Interviewer: The residue that stands out at this site is a phenylalanine on a target helix, with an arginine and an aspartate side by side just before it. The target is a methyltransferase family protein from Caminibacter pacificus, and the binder is a nanobody.
Target sequence: MREFYEFIIPYLKGKTLLDIGCGSCRDVAFFTSLGFDVECVEPSIEFRKICSKKDSSIKIYNQKLPHIKLSKKYDVVTLIGVWMHLRKFYYVKAIENLKSLLKRKGVLILSFSTKKRDGFDSINTKNLKFLFLKNGFRLLKENISNDSLDRKIDWVTQVYILDKIT
Starting nanobody sequence: QVKLQQSGGGLVQPGGSLRLSCAASESVSSFDVMGWYRQAPGNQRELVATIISGRYINYADSVKGRFTISRDNAKNTVYLQMNNLEPGDTAVYYCNLIVRRGFDGTDQYWGQGTQVTVSS
How does the nanobody meet that phenylalanine?

Designer: The phenylalanine is the target's F30, and the binder's V33, in CDR1, rests against it. Nearby, binder D32 forms a salt bridge with target R2, and binder R100, in CDR3, forms one with target D27 while also lying close to target R26, a like charge. Binder T50 and I52, in CDR2, cover target S33, I9 and L34. Everything here, structures and binding outcomes alike, is calculated by a model; none of it is measured. Residues are numbered along each chain as shown, not by an antibody scheme.

Interviewer: The first step changes a CDR3 glycine of the binder. So if I introduce G105P, does predicted binding go down?

Designer: Yes, the prediction is a drop. G105 makes only slight contact with target R26, so little direct contact is at stake. The variant has no reliably modelled placement, so its new contacts can't be described. Proline is more rigid than glycine, which may not suit this loop. The starting design remains the parent sequence.

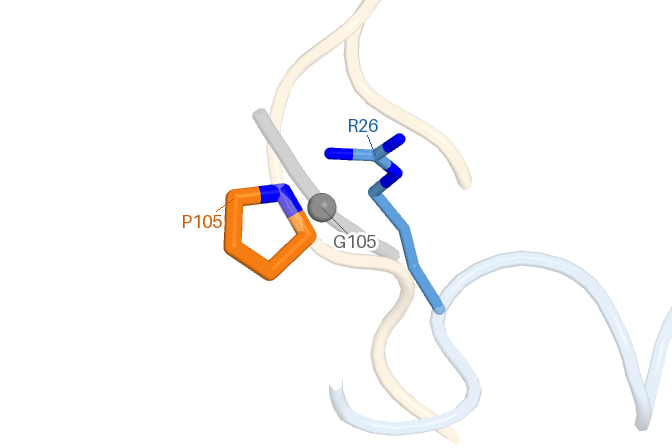
The G105P substitution beside target R26, with the old side chain in gray, the new one in orange and the target in blue. Only one of the repeated predictions is pictured each time, with dashes for its possible hydrogen bonds; the text counts only contacts that most of the models share.

Interviewer: Next is F31Y, in CDR1. What is the net effect on predicted binding when the parent sequence is altered to give the F31Y variant?

Designer: No net effect is predicted. F31 lies against target E6 and I9. Tyrosine keeps the aromatic ring and adds a hydroxyl, which may be why little changes, though the model gives no dependable view of Y31's contacts. The parent sequence stays as it is.

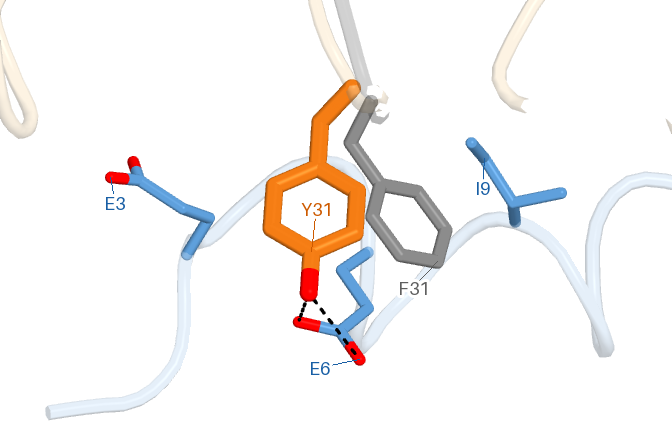
The F31Y substitution near target E3, E6 and I9.

Interviewer: Now two substitutions together, D32E in CDR1 and G102M in CDR3. Does the D32E, G102M variant show enhanced predicted affinity over the parent sequence?

Designer: No, it is predicted to be diminished. D32 holds the salt bridge with target R2, while G102 only grazes target M1. Glutamate keeps the negative charge but is longer, and methionine puts a bulky side chain where there was none. Either could disturb the fit; the pair can't say which, and the variant's contacts are not reliably modelled. The parent sequence is kept.

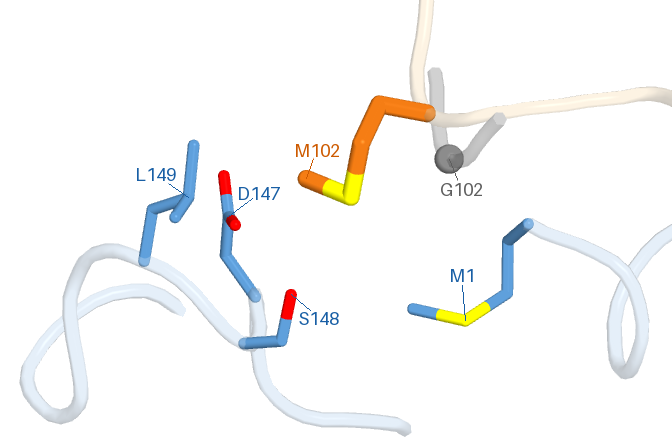
The G102M substitution laid onto the earlier design's pose, near target M1, D147, S148 and L149.

Interviewer: The following step pairs T50S with N58L, both in CDR2. Does T50S with N58L strengthen how the binder is predicted to hold onto the target?

Designer: No, predicted binding gets weaker. The side chain of T50 hydrogen-bonds to the backbone of target S33 and also lies against that residue. N58 is more peripheral, lightly touching target S33, L34 and G35. Serine keeps the hydroxyl but loses a methyl group, and leucine trades a polar side chain for a greasy one. With no trustworthy placement for the variant, the loss can't be assigned to either. The parent sequence doesn't change.

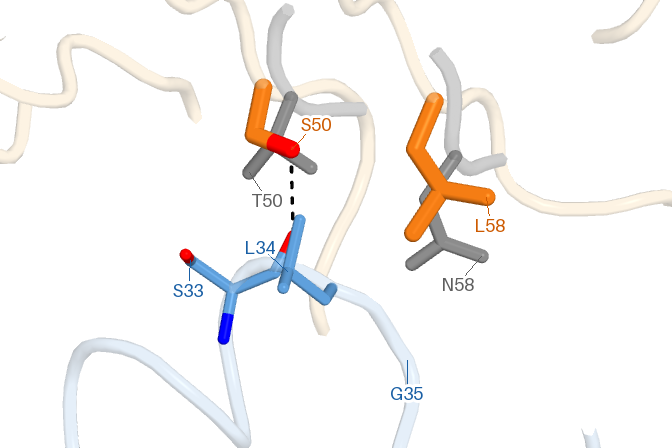
The T50S and N58L substitutions near target S33, L34 and G35.

Interviewer: Back to the valine that meets F30. So if I introduce V33H, does predicted binding go down?

Designer: Yes, it is expected to drop. V33 gives target F30 a small, greasy partner. Histidine is larger and more polar, which probably fits less well in that spot, although its actual contacts can't be read from the model. V33 stays in the parent sequence.

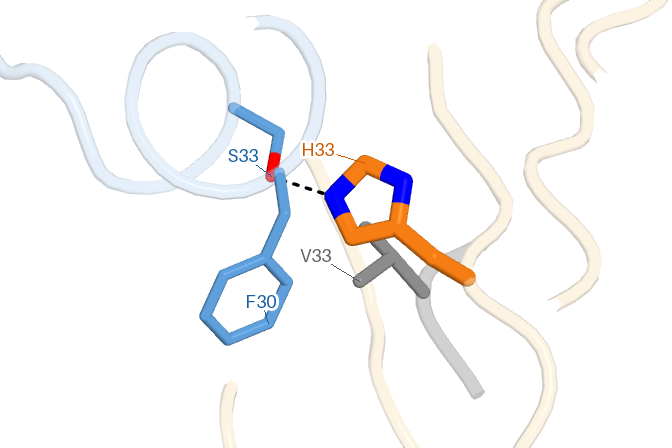
The V33H substitution near target F30 and S33.

Interviewer: This step takes the charge off CDR3's arginine. What is the net effect on predicted binding when the parent sequence is altered to give the R100Q variant?

Designer: A net gain in binding is predicted. R100 has a salt bridge with target D27 and a hydrogen bond to target Y5, but sits near the like charge of target R26. Q100 gives those up. Its backbone hydrogen-bonds to target R2, and it lies against R2, Y5 and F30. The backbone of binder D104 also gains a hydrogen bond to R26. Relief from the like charge may contribute, but the contacts don't show why it should outweigh a lost salt bridge. R100Q is carried forward into a new parent sequence.

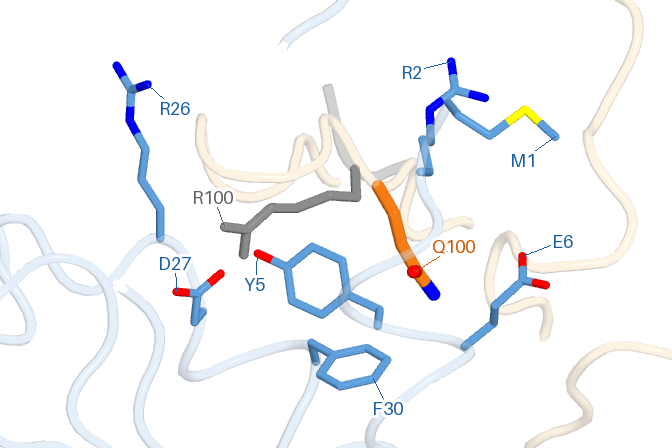
The R100Q substitution among target M1, R2, Y5, E6, R26, D27 and F30.

Interviewer: On that new parent, F31M in CDR1 comes with T106F in CDR3. Does the F31M, T106F variant show enhanced predicted affinity over the parent sequence?

Designer: Yes, enhanced, by prediction. F31 touches target E6; M31 reaches both R2 and E6. T106 lies against target Y5 and its side chain hydrogen-bonds to the backbone of R26. F106 loses that bond but covers Y5, D27 and F30. The larger aromatic surface plausibly helps, though the two substitutions aren't separated. Elsewhere, Q100 loses its backbone bond to R2 and picks up contact with M1. Both substitutions join the parent sequence.

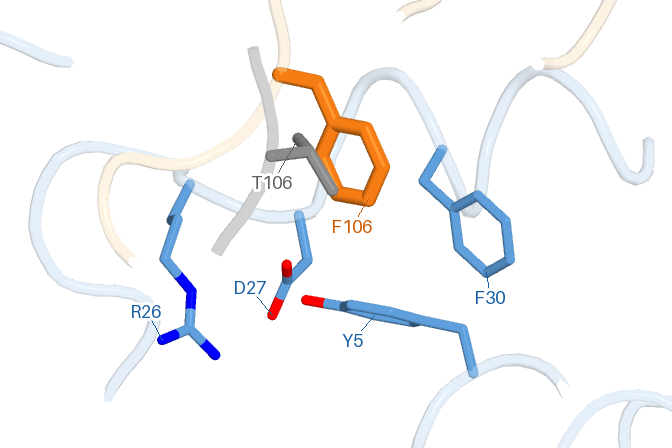
The T106F substitution near target Y5, R26, D27 and F30.

Interviewer: Next, V33T in CDR1 and F103N in CDR3. Does V33T with F103N strengthen how the binder is predicted to hold onto the target?

Designer: No, predicted binding stays roughly where it was. V33 rests on target F30, while T33 only brushes F30 and S33. F103 has just light contact with target M1 and R26, and N103 has none that lasts. Threonine is close to valine in size, which may be why the swap is tolerated, and F103 has little contact to lose. The parent sequence stands.

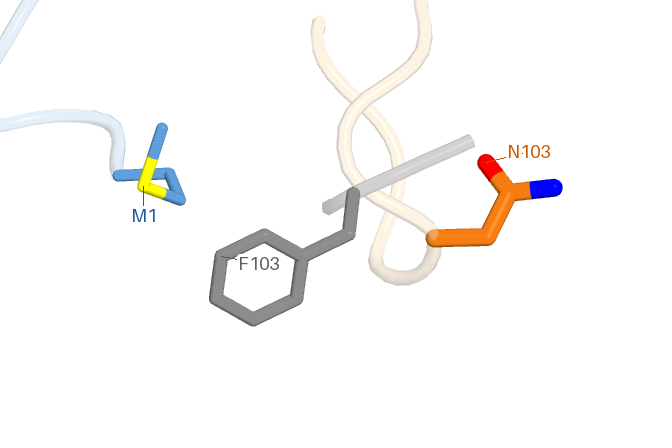
The F103N substitution near target M1.

Interviewer: The next step puts a positive charge at the CDR3 position now holding phenylalanine. So if I introduce F106K, does predicted binding go down?

Designer: Yes, and the predicted drop is large. F106 covers target Y5, D27 and F30. Lysine replaces that aromatic surface with a positive charge in a neighbourhood that already contains target R26, a likely poor match. The variant isn't placed reliably, so this remains an inference. F106 stays in the parent sequence.

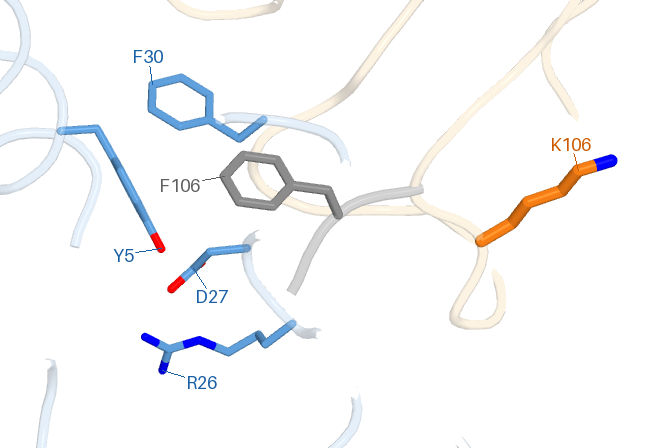
The F106K substitution laid onto the earlier design's pose, near target Y5, R26, D27 and F30.

Interviewer: Now D32S in CDR1 with I52E in CDR2. What is the net effect on predicted binding when the parent sequence is altered to give the D32S, I52E variant?

Designer: A large net loss in binding is predicted. In this parent, D32 no longer has a lasting target contact, while I52 lies against target I9. Glutamate puts a charge where a greasy side chain meets another, which is a plausible cause. Still, the substitutions come together and the variant's contacts are unresolved. Neither is carried forward.

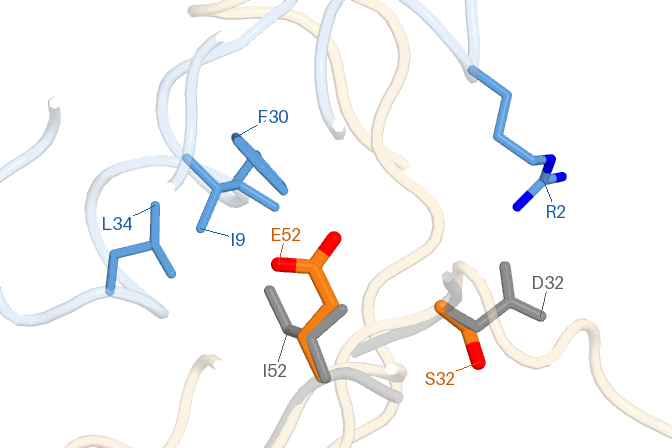
The D32S and I52E substitutions laid onto the earlier design's pose, near target R2, I9, F30 and L34.

Interviewer: Next are Y56S, in CDR2, and G102N, in CDR3. Does the Y56S, G102N variant show enhanced predicted affinity over the parent sequence?

Designer: No, diminished, according to the model. Y56 lies against target I9, but S56 only skims I9 and L34. G102 and N102 both make slight contact with target M1. Serine's smaller surface may account for some of the loss, but the pair doesn't isolate it. Q100 also loses M1, and Q108 loses A29. The parent sequence is unchanged.

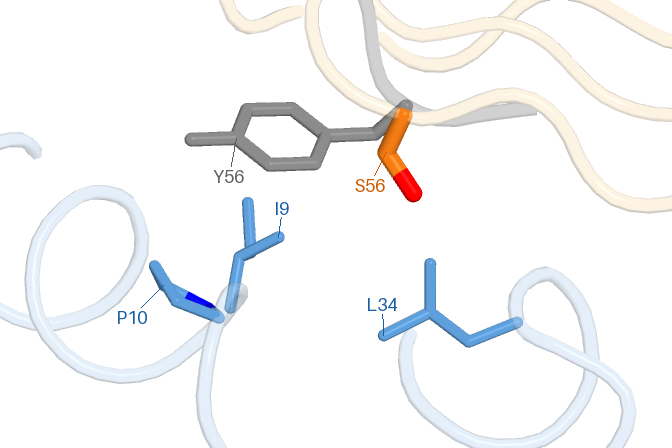
The Y56S substitution near target I9, P10 and L34.

Interviewer: Two CDR3 positions change at once here, Q100K and F106P. Does Q100K with F106P strengthen how the binder is predicted to hold onto the target?

Designer: No, predicted binding gets much weaker. Q100 lies against target M1 and Y5, and F106 against Y5, D27 and F30. Proline lacks phenylalanine's aromatic ring, and lysine adds a positive charge near R26. Either might hurt, but the step can't apportion the loss, and no reliable new contacts are available. The parent sequence remains.

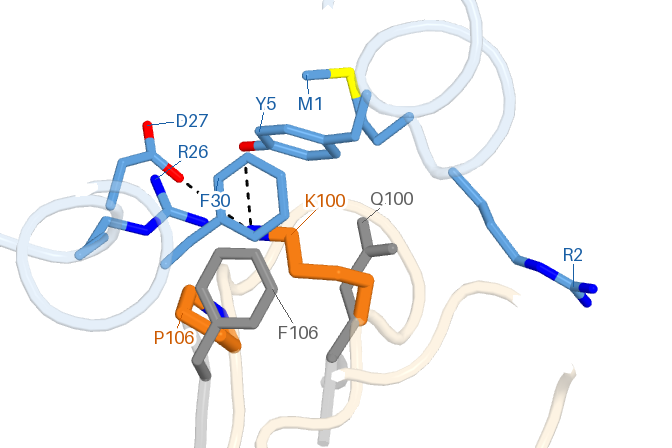
The Q100K and F106P substitutions near target M1, R2, Y5, R26, D27 and F30.

Interviewer: Now S53Y in CDR2 joins Q100R, which restores the starting arginine in CDR3. So if I introduce S53Y and Q100R, does predicted binding go down?

Designer: No, it goes up, and the predicted gain is large. S53 has no steady target contact; Y53 spreads over target R2, Y5, E6, I9 and F30. R100 regains the salt bridge with D27 and the hydrogen bond to Y5, again close to R26. Y56 also gains a hydrogen bond to E6. Tyrosine's broad aromatic surface is a likely contributor, but the arginine changes alongside it, so neither earns sole credit. Both enter the parent sequence.

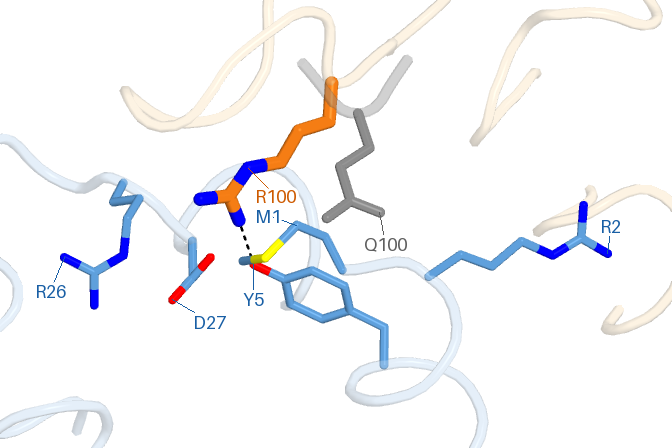
The Q100R substitution near target M1, R2, Y5, R26 and D27.

Interviewer: The next step combines M31I in CDR1 with I52V in CDR2. What is the net effect on predicted binding when the parent sequence is altered to give the M31I, I52V variant?

Designer: No net effect is predicted. Neither M31 nor I31 keeps a steady target contact in this setting, and both I52 and V52 rest on target F30 and L34. These are greasy-for-greasy exchanges, which fits the small effect, even though Y56 loses its bond to E6. The parent sequence holds.

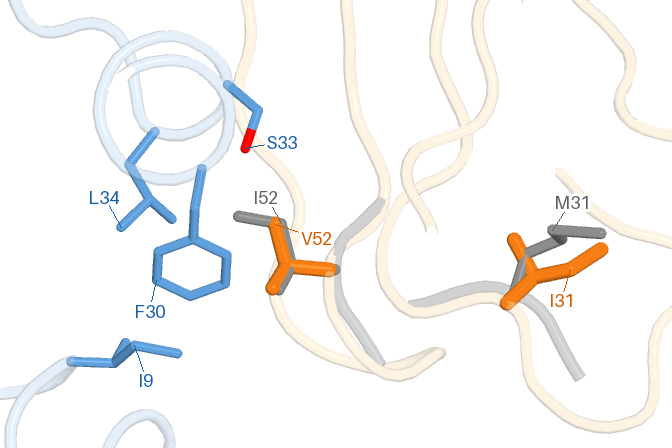
The M31I and I52V substitutions near target I9, F30, S33 and L34.

Interviewer: In CDR3, I98L now comes with F103T. Does the I98L, F103T variant show enhanced predicted affinity over the parent sequence?

Designer: No, the prediction is comparable. I98 and L98 both lie against target A29, and residue 103 only grazes target R26 before and after. Leucine and isoleucine are the same size and similarly greasy, so an even result is reasonable. The parent sequence is retained.

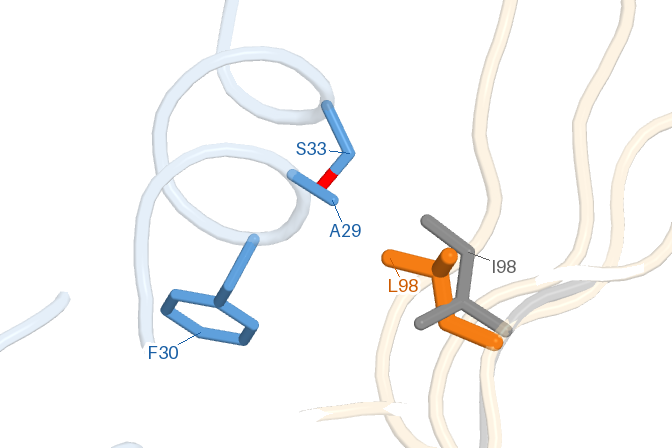
The I98L substitution near target A29, F30 and S33.

Interviewer: I52V returns, this time with F106D in CDR3. Does I52V with F106D strengthen how the binder is predicted to hold onto the target?

Designer: No, predicted binding stays roughly where it was. V52 keeps contact with target F30 and L34. F106 lies against Y5 and F30, whereas D106 only lightly touches R26, A29 and F30. Meanwhile R100 shifts, hydrogen-bonding to the backbone of R26 and resting on F30 as it loses its bond to Y5. Aspartate's negative charge may suit the surroundings of R26 better than a positive one would. The parent sequence stays put.

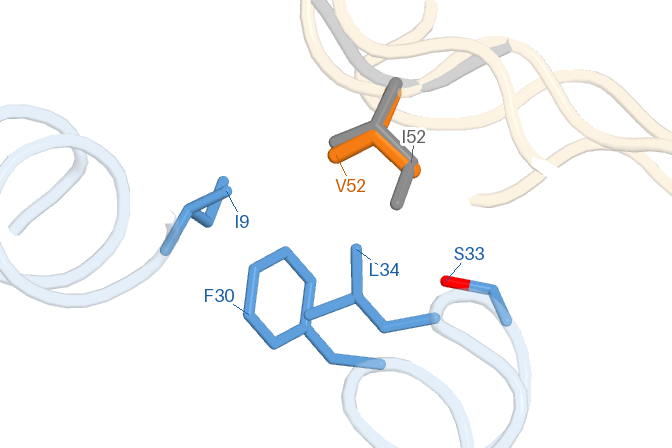
The I52V substitution near target I9, F30, S33 and L34.

Interviewer: Now I98L alone. So if I introduce I98L, does predicted binding go down?

Designer: No, it is predicted to hold steady. L98 keeps the contact with target A29, again consistent with a like-for-like greasy exchange. V33 loses S33 and Q108 loses A29, without a clear predicted cost. The parent sequence keeps I98.

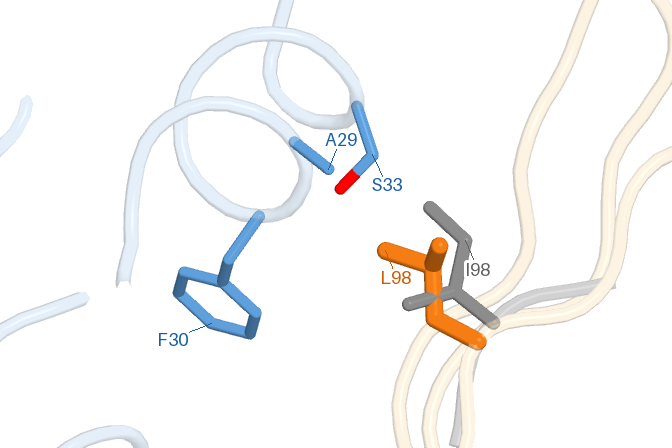
The I98L substitution alone, near target A29, F30 and S33.

Interviewer: This step pairs Y53N in CDR2 with F106P in CDR3. What is the net effect on predicted binding when the parent sequence is altered to give the Y53N, F106P variant?

Designer: A large net loss in binding is predicted. Y53 covers target R2, Y5, E6, I9 and F30, and F106 covers Y5 and F30. Both replacements remove an aromatic side chain, a plausible reason for the loss, but their shares can't be separated and the new contacts aren't dependable. The parent sequence survives unchanged.

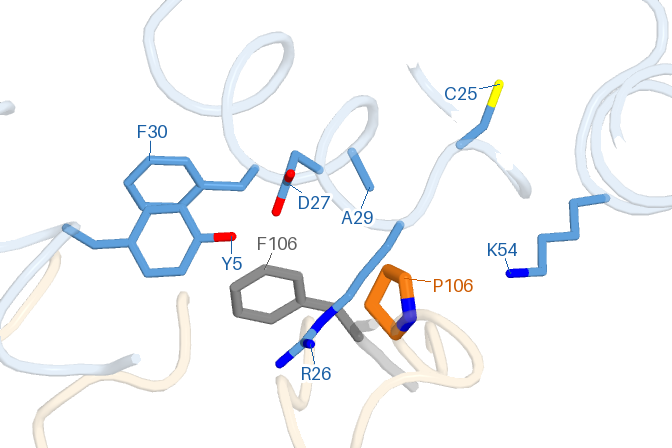
The F106P substitution near target Y5, C25, R26, D27, A29, F30 and K54.

Interviewer: That completes the steps. Which design is best overall?

Designer: The parent sequence from the S53Y, Q100R step, predicted to bind far better than the start. It differs from the start by F31M, S53Y and T106F; position 100 is arginine again.
Final nanobody sequence: QVKLQQSGGGLVQPGGSLRLSCAASESVSSMDVMGWYRQAPGNQRELVATIIYGRYINYADSVKGRFTISRDNAKNTVYLQMNNLEPGDTAVYYCNLIVRRGFDGFDQYWGQGTQVTVSS

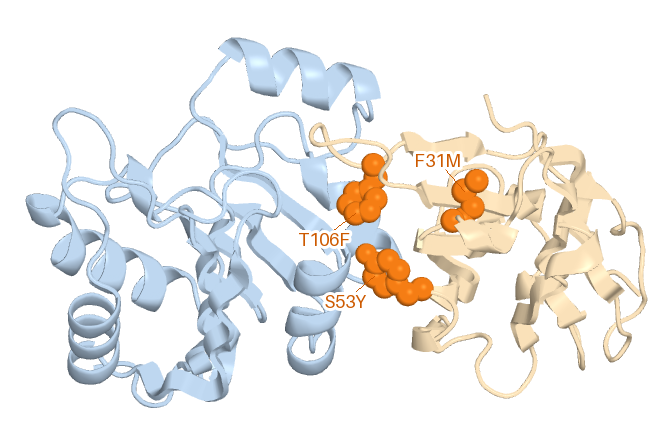
The whole final complex, with the target in pale blue, the binder in pale orange and the side chains that differ from the start as orange spheres.

Interviewer: So what does this target want from a binder?

Designer: The predictions favor broad aromatic cover over target Y5 and F30. Binder Y53 and F106 supply it, with Y53 also reaching R2, E6 and I9. At 106, lysine is predicted to be very costly by itself, and proline appears only in poor pairs, yet aspartate is tolerated beside I52V. So aromatic is favored there, not strictly required.

Around that core, position 52 wants a greasy side chain: valine does about as well as isoleucine, while glutamate appears in a poor pair. Position 98 accepts isoleucine or leucine against A29. Position 33 suits a small side chain; histidine is predicted to be worse, while threonine passes in a pair. T50, bonded to the S33 backbone, and Y56, against E6 and I9, look worth keeping, though each was changed only alongside another residue.

Position 100 depends on context. Glutamine improves the early design, yet arginine, bridging D27, belongs to the best one. Positions 31 and 103 look forgiving. The predictions advise against proline at 105, and suggest caution with added side chains at 102, where the evidence comes only from pairs. Whether any of these designs really binds is still unknown.